Mutating a minibinder against a Caulobacteraceae nuclease

The target is a nuclease from Caulobacteraceae, or possibly one domain of it.

Target sequence: MVGALALMSFAGAAHAQSVCQGSAPSVGVEIHGPVLQVLDSERLCVALGATPDQWVEVRLAPEPLQKTSAYPANRGSLMAVAFAQNITCKIVGAEGGLPVATCKVDDQSVRALTRQPAAYTAGQAWR

Starting binder sequence: MSKEELLEKARKNFEKRMEKATKIMKKLVKEGGADPAVVAEFVKKEREEFEEVYKEQMEEILQ

The two are predicted to dock like this:
């Protein structure tokens, strides 16, 4: 039975494949660079240098602070915060072959910024 | 801040972000030797998606 999934071919406009080809940095390493690509609600491609083997895909670590906001994490919120911004990420672990990192833009936690309403993001983080 | 002021600030910030993305693309091609067609294609896609995010946030502000 294939027809229903084939009819979902608009969904086959796959989420962008990662343009990152860099090796995962070790735990404890801090990386810096512009965000080239936001793959989903948790994954970023960060350019440490000019070539694809220097572009590192990271997965955002869960924030340990209790989340009281009802705003769901999604790719769009992460794009609003991080796309084309210089980001700083500290590698804290690894999952599924990806480095897991805590990241900041302008010294503010990316996870915390993505949970803010659009009015806050437009006025504060989009600067 | 009024909604009108917030919308104008959001528009200006969106434009600044798009300019940053363009500069990053140009630097990657110039310095890294990345294939311009590959860079242009993924940047075009990311720009289109970012514009959709901007529109959604503008709609949320208007509510």

Every verdict on binding comes from a prediction of the interface, so structures and outcomes alike are computed rather than measured.

The first design makes three mutations in the binder's first helix: L6→Y, A21→I and L28→F. In the starting parent, L6 grazes target A119, A21 rests on target F83, and L28 lies against target L36, A50 and W55. Predicted affinity is higher, and this design becomes the parent. I21 now reaches target L36 and A84 as well, F28 adds target A47 and G49, and Y6 makes only glancing contacts. Fuller coverage of a nonpolar surface probably helps, though this design alone cannot divide the credit.

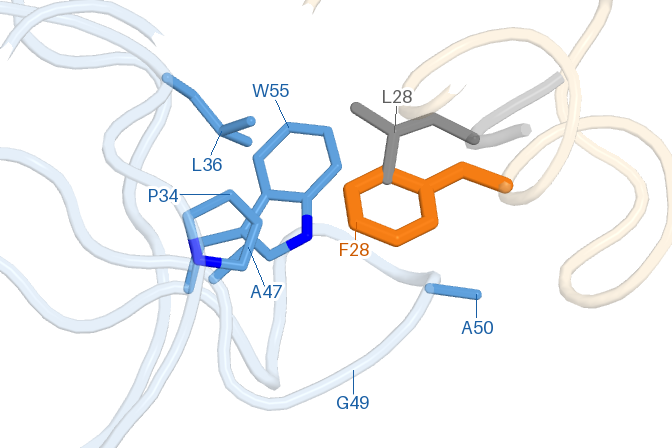
L28→F, with the old side chain in gray, the new in orange, and target residues including L36, A47, G49, A50 and W55 in blue. Each close-up shows one of several predicted models, with close polar atoms joined by dashes; the discussion ignores those that don't recur across predictions.

The second design combines R17→H, F28→L and E49→L. Binder R17 hydrogen bonds to the backbone of target M79, A80 and F83, F28 covers the patch around target W55, and E49, in the second helix, forms a salt bridge with target R75. The design underperforms severely in silico, and the parent stays. No reliable bound arrangement emerges, so there are no new contacts to inspect, and any of the three mutations could be responsible.

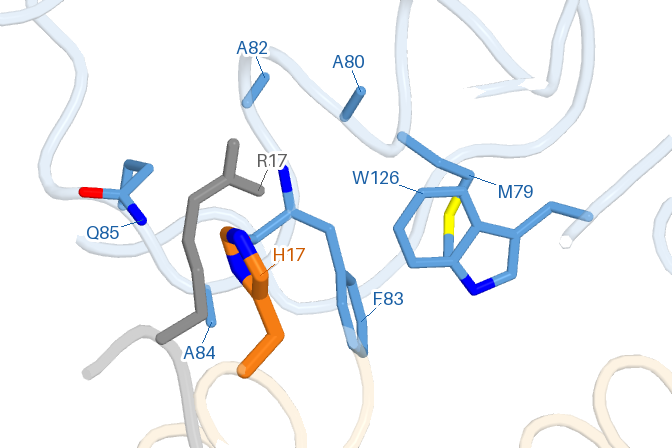
R17→H, shown with target M79, A80, F83, A84 and Q85.

E49→M alone replaces the glutamate that pairs with target R75. The mutation is expected to reduce affinity and is dropped. Methionine only brushes the arginine, and binder F50 loses contact with target F83. An uncharged side chain cannot form a salt bridge, which is the likely cost.

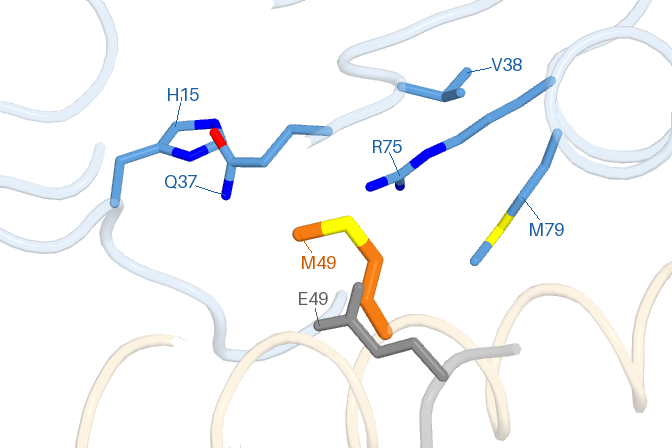
E49→M near target R75 and M79.

E46→H alters a second-helix residue that lies against target F83. Predicted affinity is lower, so the parent is retained. Histidine still touches F83, while binder R17 gains a hydrogen bond to the backbone of target A125 and binder V53 leaves target W126. These contacts offer no clear explanation, though a rigid ring may fit poorly here.

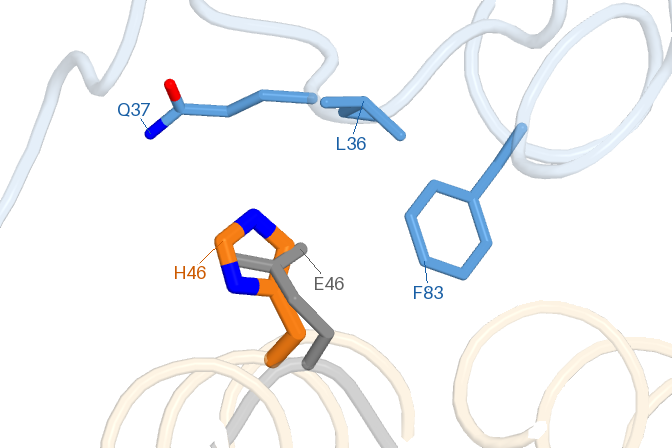
E46→H beside target L36, Q37 and F83.

E46→Q changes the same glutamate on target F83 to its amide. This design outperforms the parent in silico and replaces it. Q46 keeps the F83 contact, binder N13 gains a hydrogen bond to the backbone of target R127, and binder Q57 and I61 reach target A122. Glutamine plausibly suits the aromatic neighbor because it sheds the charge while, unlike histidine, keeping glutamate's shape and flexibility.

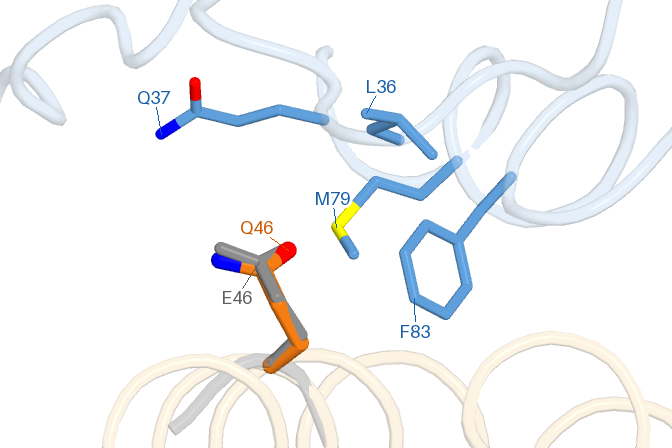
E46→Q among target L36, Q37, M79 and F83.

F28→M exchanges the ring that spans target L36, A47, G49, A50 and W55 for a flexible chain. Predicted affinity is lower, and F28 stays. Methionine reaches only L36, A50 and W55, as the original leucine did, suggesting that a broad ring is needed to cover the whole patch.

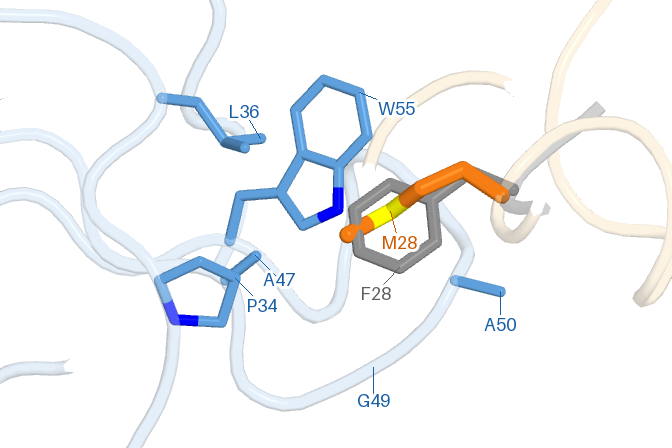
F28→M against target L36, A47, G49, A50 and W55.

K9→A shortens a first-helix lysine that has no lasting contact with the target. It is expected to reduce affinity sharply and is not kept. Alanine makes no lasting contact either, but the binder shifts, taking its F50 off target M79 and F83 and its V53 off target G76. That lost packing may account for the drop, although local contacts do not explain the shift.

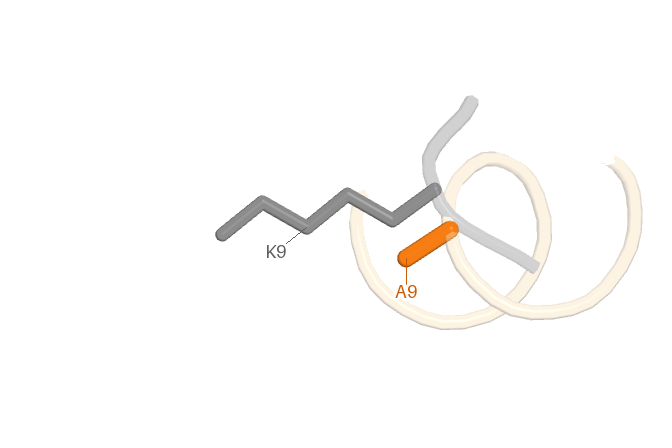
K9→A, with the old binder laid onto the new pose and no target residue near enough to draw.

N13→D puts an acid in place of a first-helix asparagine that hydrogen bonds to the backbone of target W126 and R127. Predicted affinity is higher, making this the new parent. D13 rests against W126 without those bonds, binder A10 joins it there, and binder I61 moves from target A122 to Y120. The added packing around the tryptophan may outweigh the lost bonds, and a negative charge may suit the vicinity of target R127, though no salt bridge appears.

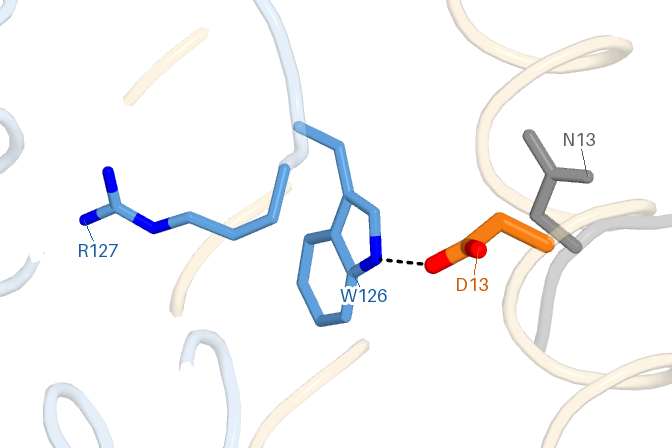
N13→D beside target W126 and R127.

The next design carries I21→Q, E49→Q and F50→M. In the parent, I21 touches target L36, F83 and A84, E49 pairs with target R75, and F50 lies on target M79, F83 and W126. It underperforms in silico and is set aside. Q21 retains only F83, Q49 trades the salt bridge for a hydrogen bond, and M50 keeps the same partners. Lost nonpolar contact and lost charge pairing are both plausible causes.

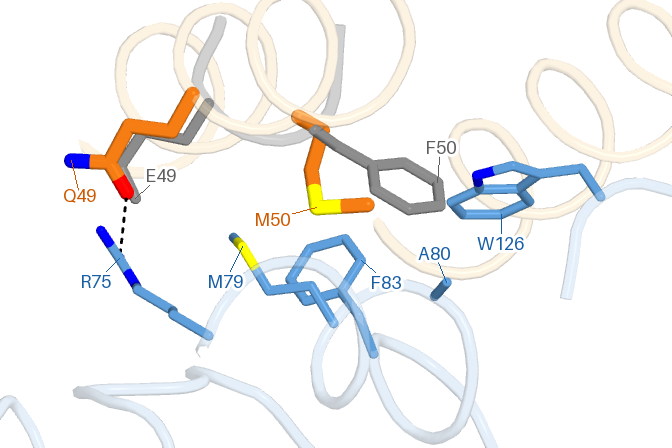
F50→M and E49→Q with target R75, M79, F83 and W126.

R17→K keeps the positive charge of the residue that bonds to the backbone of target M79, A80 and F83. Predicted affinity is much lower, so arginine remains. Lysine bonds to M79 and A80 but merely leans on F83, and binder Y54 and M58 lose target W126. Arginine's branched guanidinium group can donate hydrogen bonds to several carbonyls at once, a geometry that lysine's single amino group apparently cannot match.

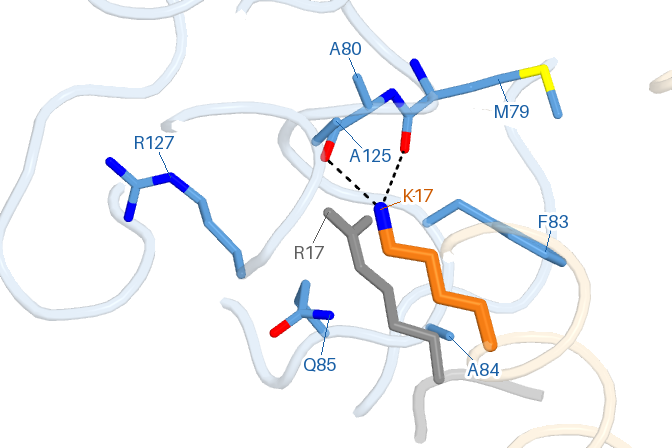
R17→K facing target M79, A80, F83 and A84.

D13→M, K20→F and E49→I turn three charged binder residues nonpolar. D13 sits on target W126, K20 hydrogen bonds to the backbone of target A84, and E49 pairs with target R75. The design underperforms by a wide margin in silico and is discarded. Each new side chain touches its predecessor's partner, but the hydrogen bond and salt bridge are gone, and binder F28 and F50 lose target L36 and F83, respectively. Nonpolar contact seems a poor substitute for these polar interactions.

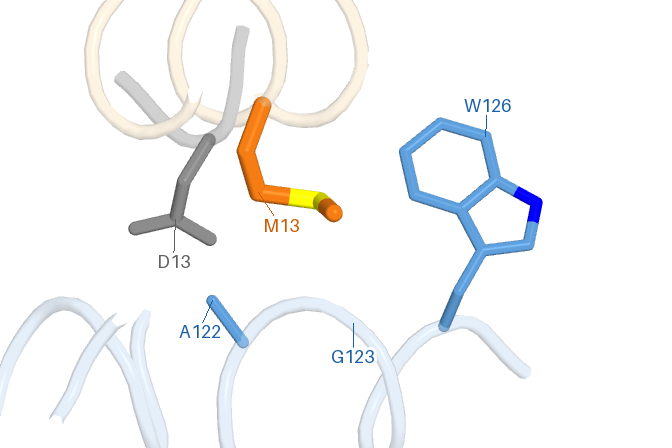
D13→M near target A122, G123 and W126, with the old binder laid onto the new pose.

Q57→I changes a second-helix residue that skims target G76, S77, A80 and W126. The mutation is expected to reduce affinity, and the parent stands. Isoleucine settles against target A122 and W126, but binder M58 loses W126 and binder I61 loses target Y120. The new packing may come at its neighbors' expense.

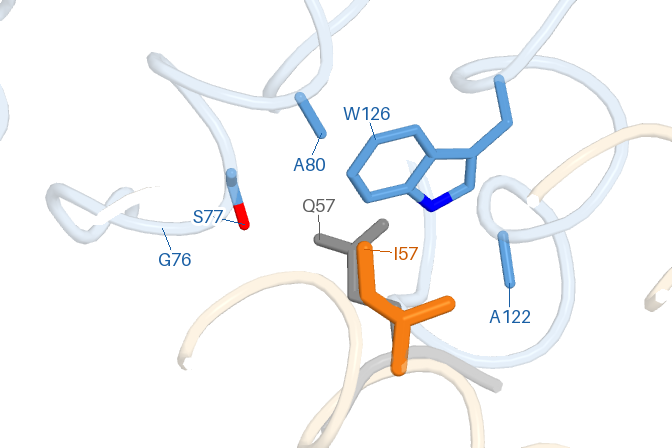
Q57→I among target G76, S77, A80, A122 and W126.

Another design joins G32→N, Q46→M and Q57→R. Binder G32 grazes target A50 and T51, Q46 rests on target F83, and Q57 has the light contacts just described. Predicted affinity is about the same, and the parent is kept. N32 and R57 hydrogen bond to the backbone of target A50 and R127, respectively, while M46 touches target Q37 instead of F83. Losses elsewhere, including the bond from binder K20 to target A84, may cancel the gains.

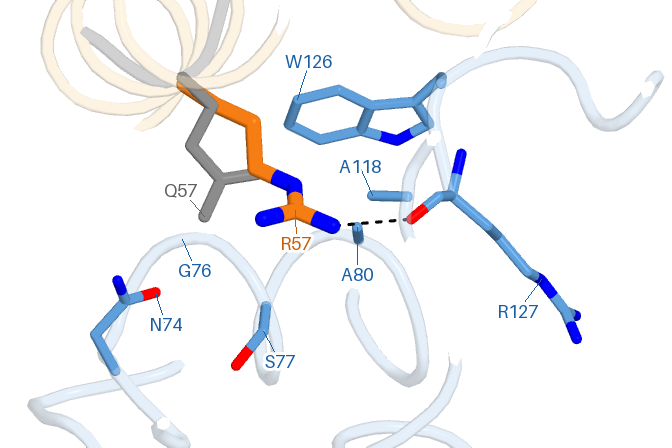
Q57→R with target G76, S77, W126 and R127, the old binder laid onto the new pose.

Y6→K, F28→Y and F50→L alter three aromatic residues. Y6 brushes target Y120, A125 and W126, F28 covers the patch around target W55, and F50 touches target M79, F83 and W126. This combination underperforms in silico and is not adopted. The binder shifts, K6 finds no stable partner and L50 loses W126, while Y28 keeps all of phenylalanine's contacts. Thinner packing around W126 may contribute, but no single mutation can be blamed.

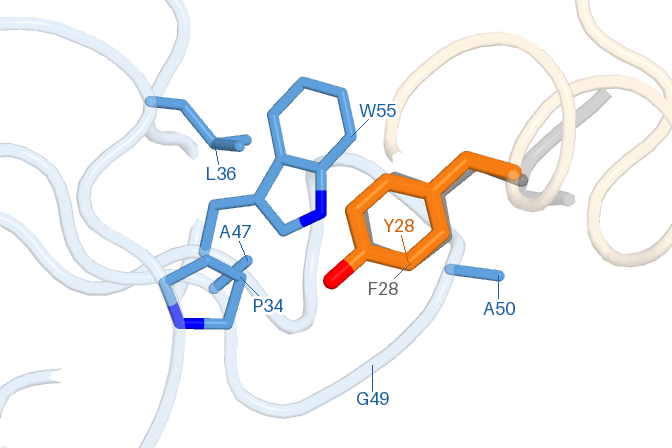
F28→Y against target L36, A47, G49, A50 and W55.

D13→Y, Q46→Y and F50→V come next. In the parent, D13 touches target W126, Q46 touches target F83, and F50 touches both, along with target M79. Together the mutations are expected to reduce affinity greatly, and none is kept. Y46 adds contacts, including a hydrogen bond to the backbone of target V38, but binder Y13, V50 and A10 all lie away from W126. Uncovering the tryptophan probably costs more than the new contacts return.

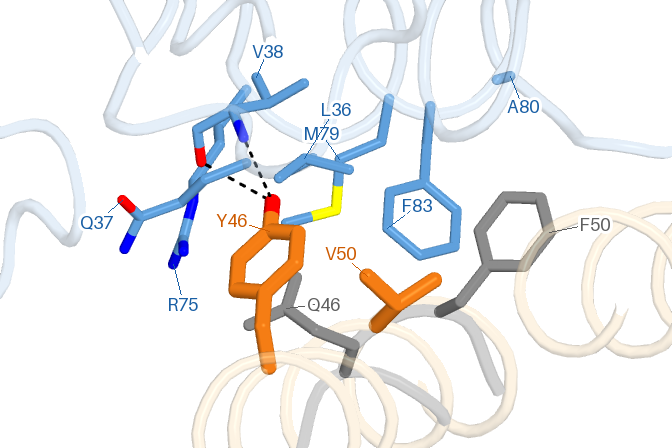
Q46→Y and F50→V with target Q37, V38, M79 and F83.

I21→A restores the starting residue where isoleucine contacts target L36, F83 and A84. Predicted affinity is far lower, so I21 stays. Alanine reaches only F83, and binder F42, F50 and Y54 lose contacts too. This reversal isolates one mutation from the first design and suggests that isoleucine's bulk both fills a nonpolar gap and steadies the surrounding interface.

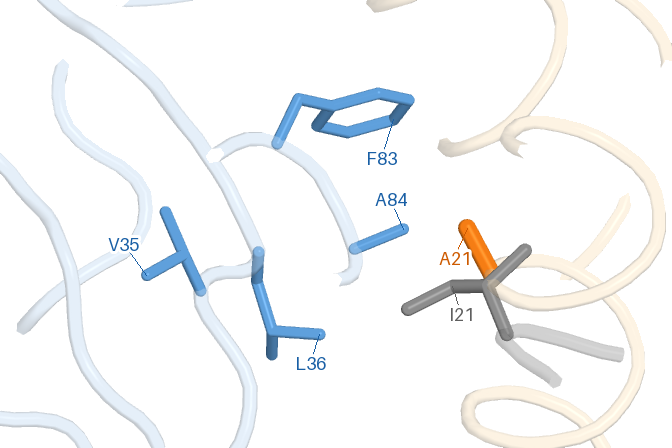
I21→A beside target V35, L36, F83 and A84.

Y6→L also restores a starting residue, removing the tyrosine that skims target Y120, A125 and W126. The design performs about as well as the parent in silico, and Y6 is retained. Leucine touches target G123, and binder I61 swaps target Y120 for A122. The tyrosine therefore seems to offer little over leucine in this parent.

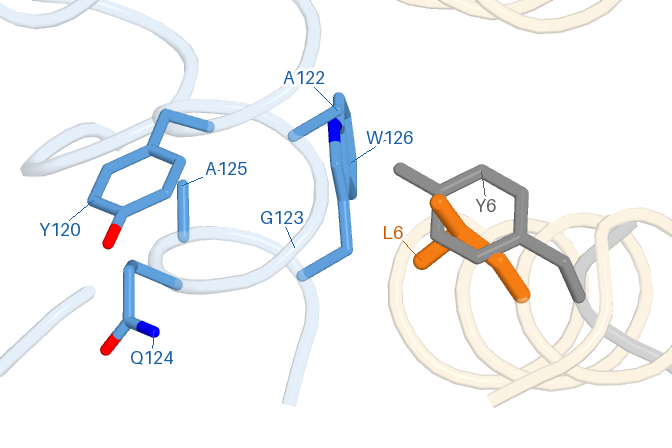
Y6→L near target Y120, G123, A125 and W126.

F28→M is now made in the parent carrying D13, where the ring still spans target L36, A47, G49, A50 and W55. Once again predicted affinity is lower, and the mutation is dropped. This time methionine touches only target P52 and W55, and binder M25 and F42 lose target L36. The same outcome in two parents strengthens the case for a ring here.

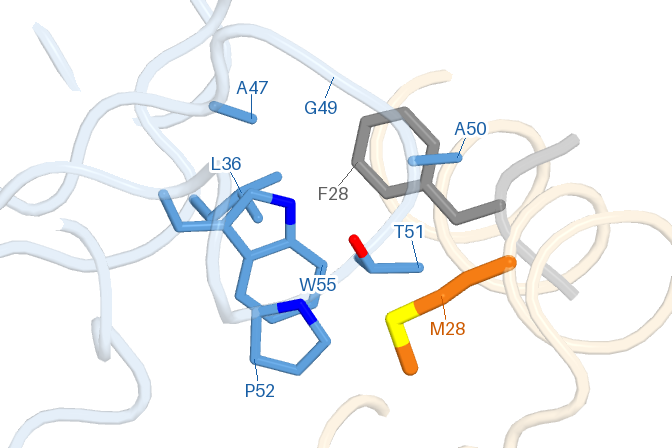
F28→M with target L36, A50, P52 and W55.

A37→K adds a charge in the binder's second helix, at a position with no persistent target contact. Predicted affinity is essentially unchanged, and the parent stays. Lysine likewise finds no partner, which probably explains the tolerance, although binder R17 gains a hydrogen bond to the backbone of target R127.

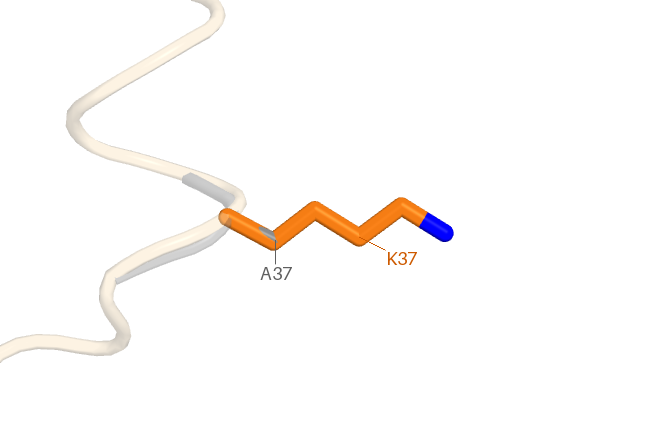
A37→K, with no target residue close enough to draw.

The best design is the parent established by N13→D, which also carries L6→Y, A21→I, L28→F and E46→Q. Its modelled interface is confident, and its predicted affinity is far higher than that of the starting binder.

Final binder sequence: MSKEEYLEKARKDFEKRMEKITKIMKKFVKEGGADPAVVAEFVKKQREEFEEVYKEQMEEILQ

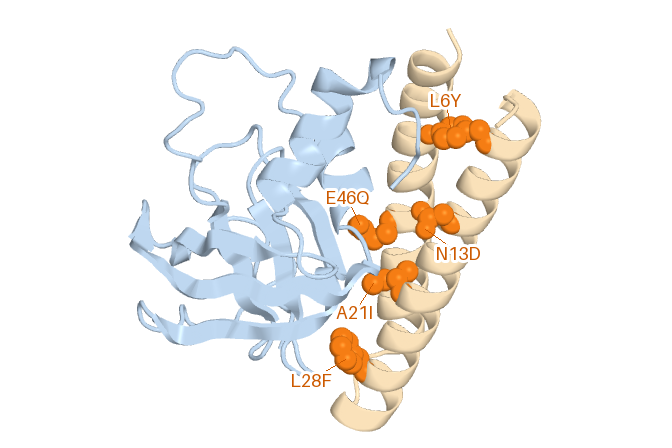
The final complex, with the target in pale blue, the binder in pale orange and the side chains that differ from the start as orange spheres.

Against this target, the predictions favor a first helix with arginine at 17 to bond to the backbone of target M79, A80 and F83, a bulky nonpolar residue such as isoleucine at 21 against target L36, F83 and A84, and phenylalanine at 28 across the patch around target W55. On the second helix they favor glutamine over glutamate or histidine at 46, beside target F83, and glutamate at 49 opposite target R75. Aspartate is preferred to asparagine at binder position 13, where it joins binder A10, F50, Y54 and M58 around target W126. Binder F50 looks worth keeping, though it is only ever mutated alongside other residues.

The predictions disfavor lysine at binder position 17, alanine at 21, methionine at 28, isoleucine at 57 and loss of the charge at 49. Leucine at 6 and lysine at 37 are tolerated, but the large predicted loss with K9→A warns that a residue without lasting target contacts is not always free to change.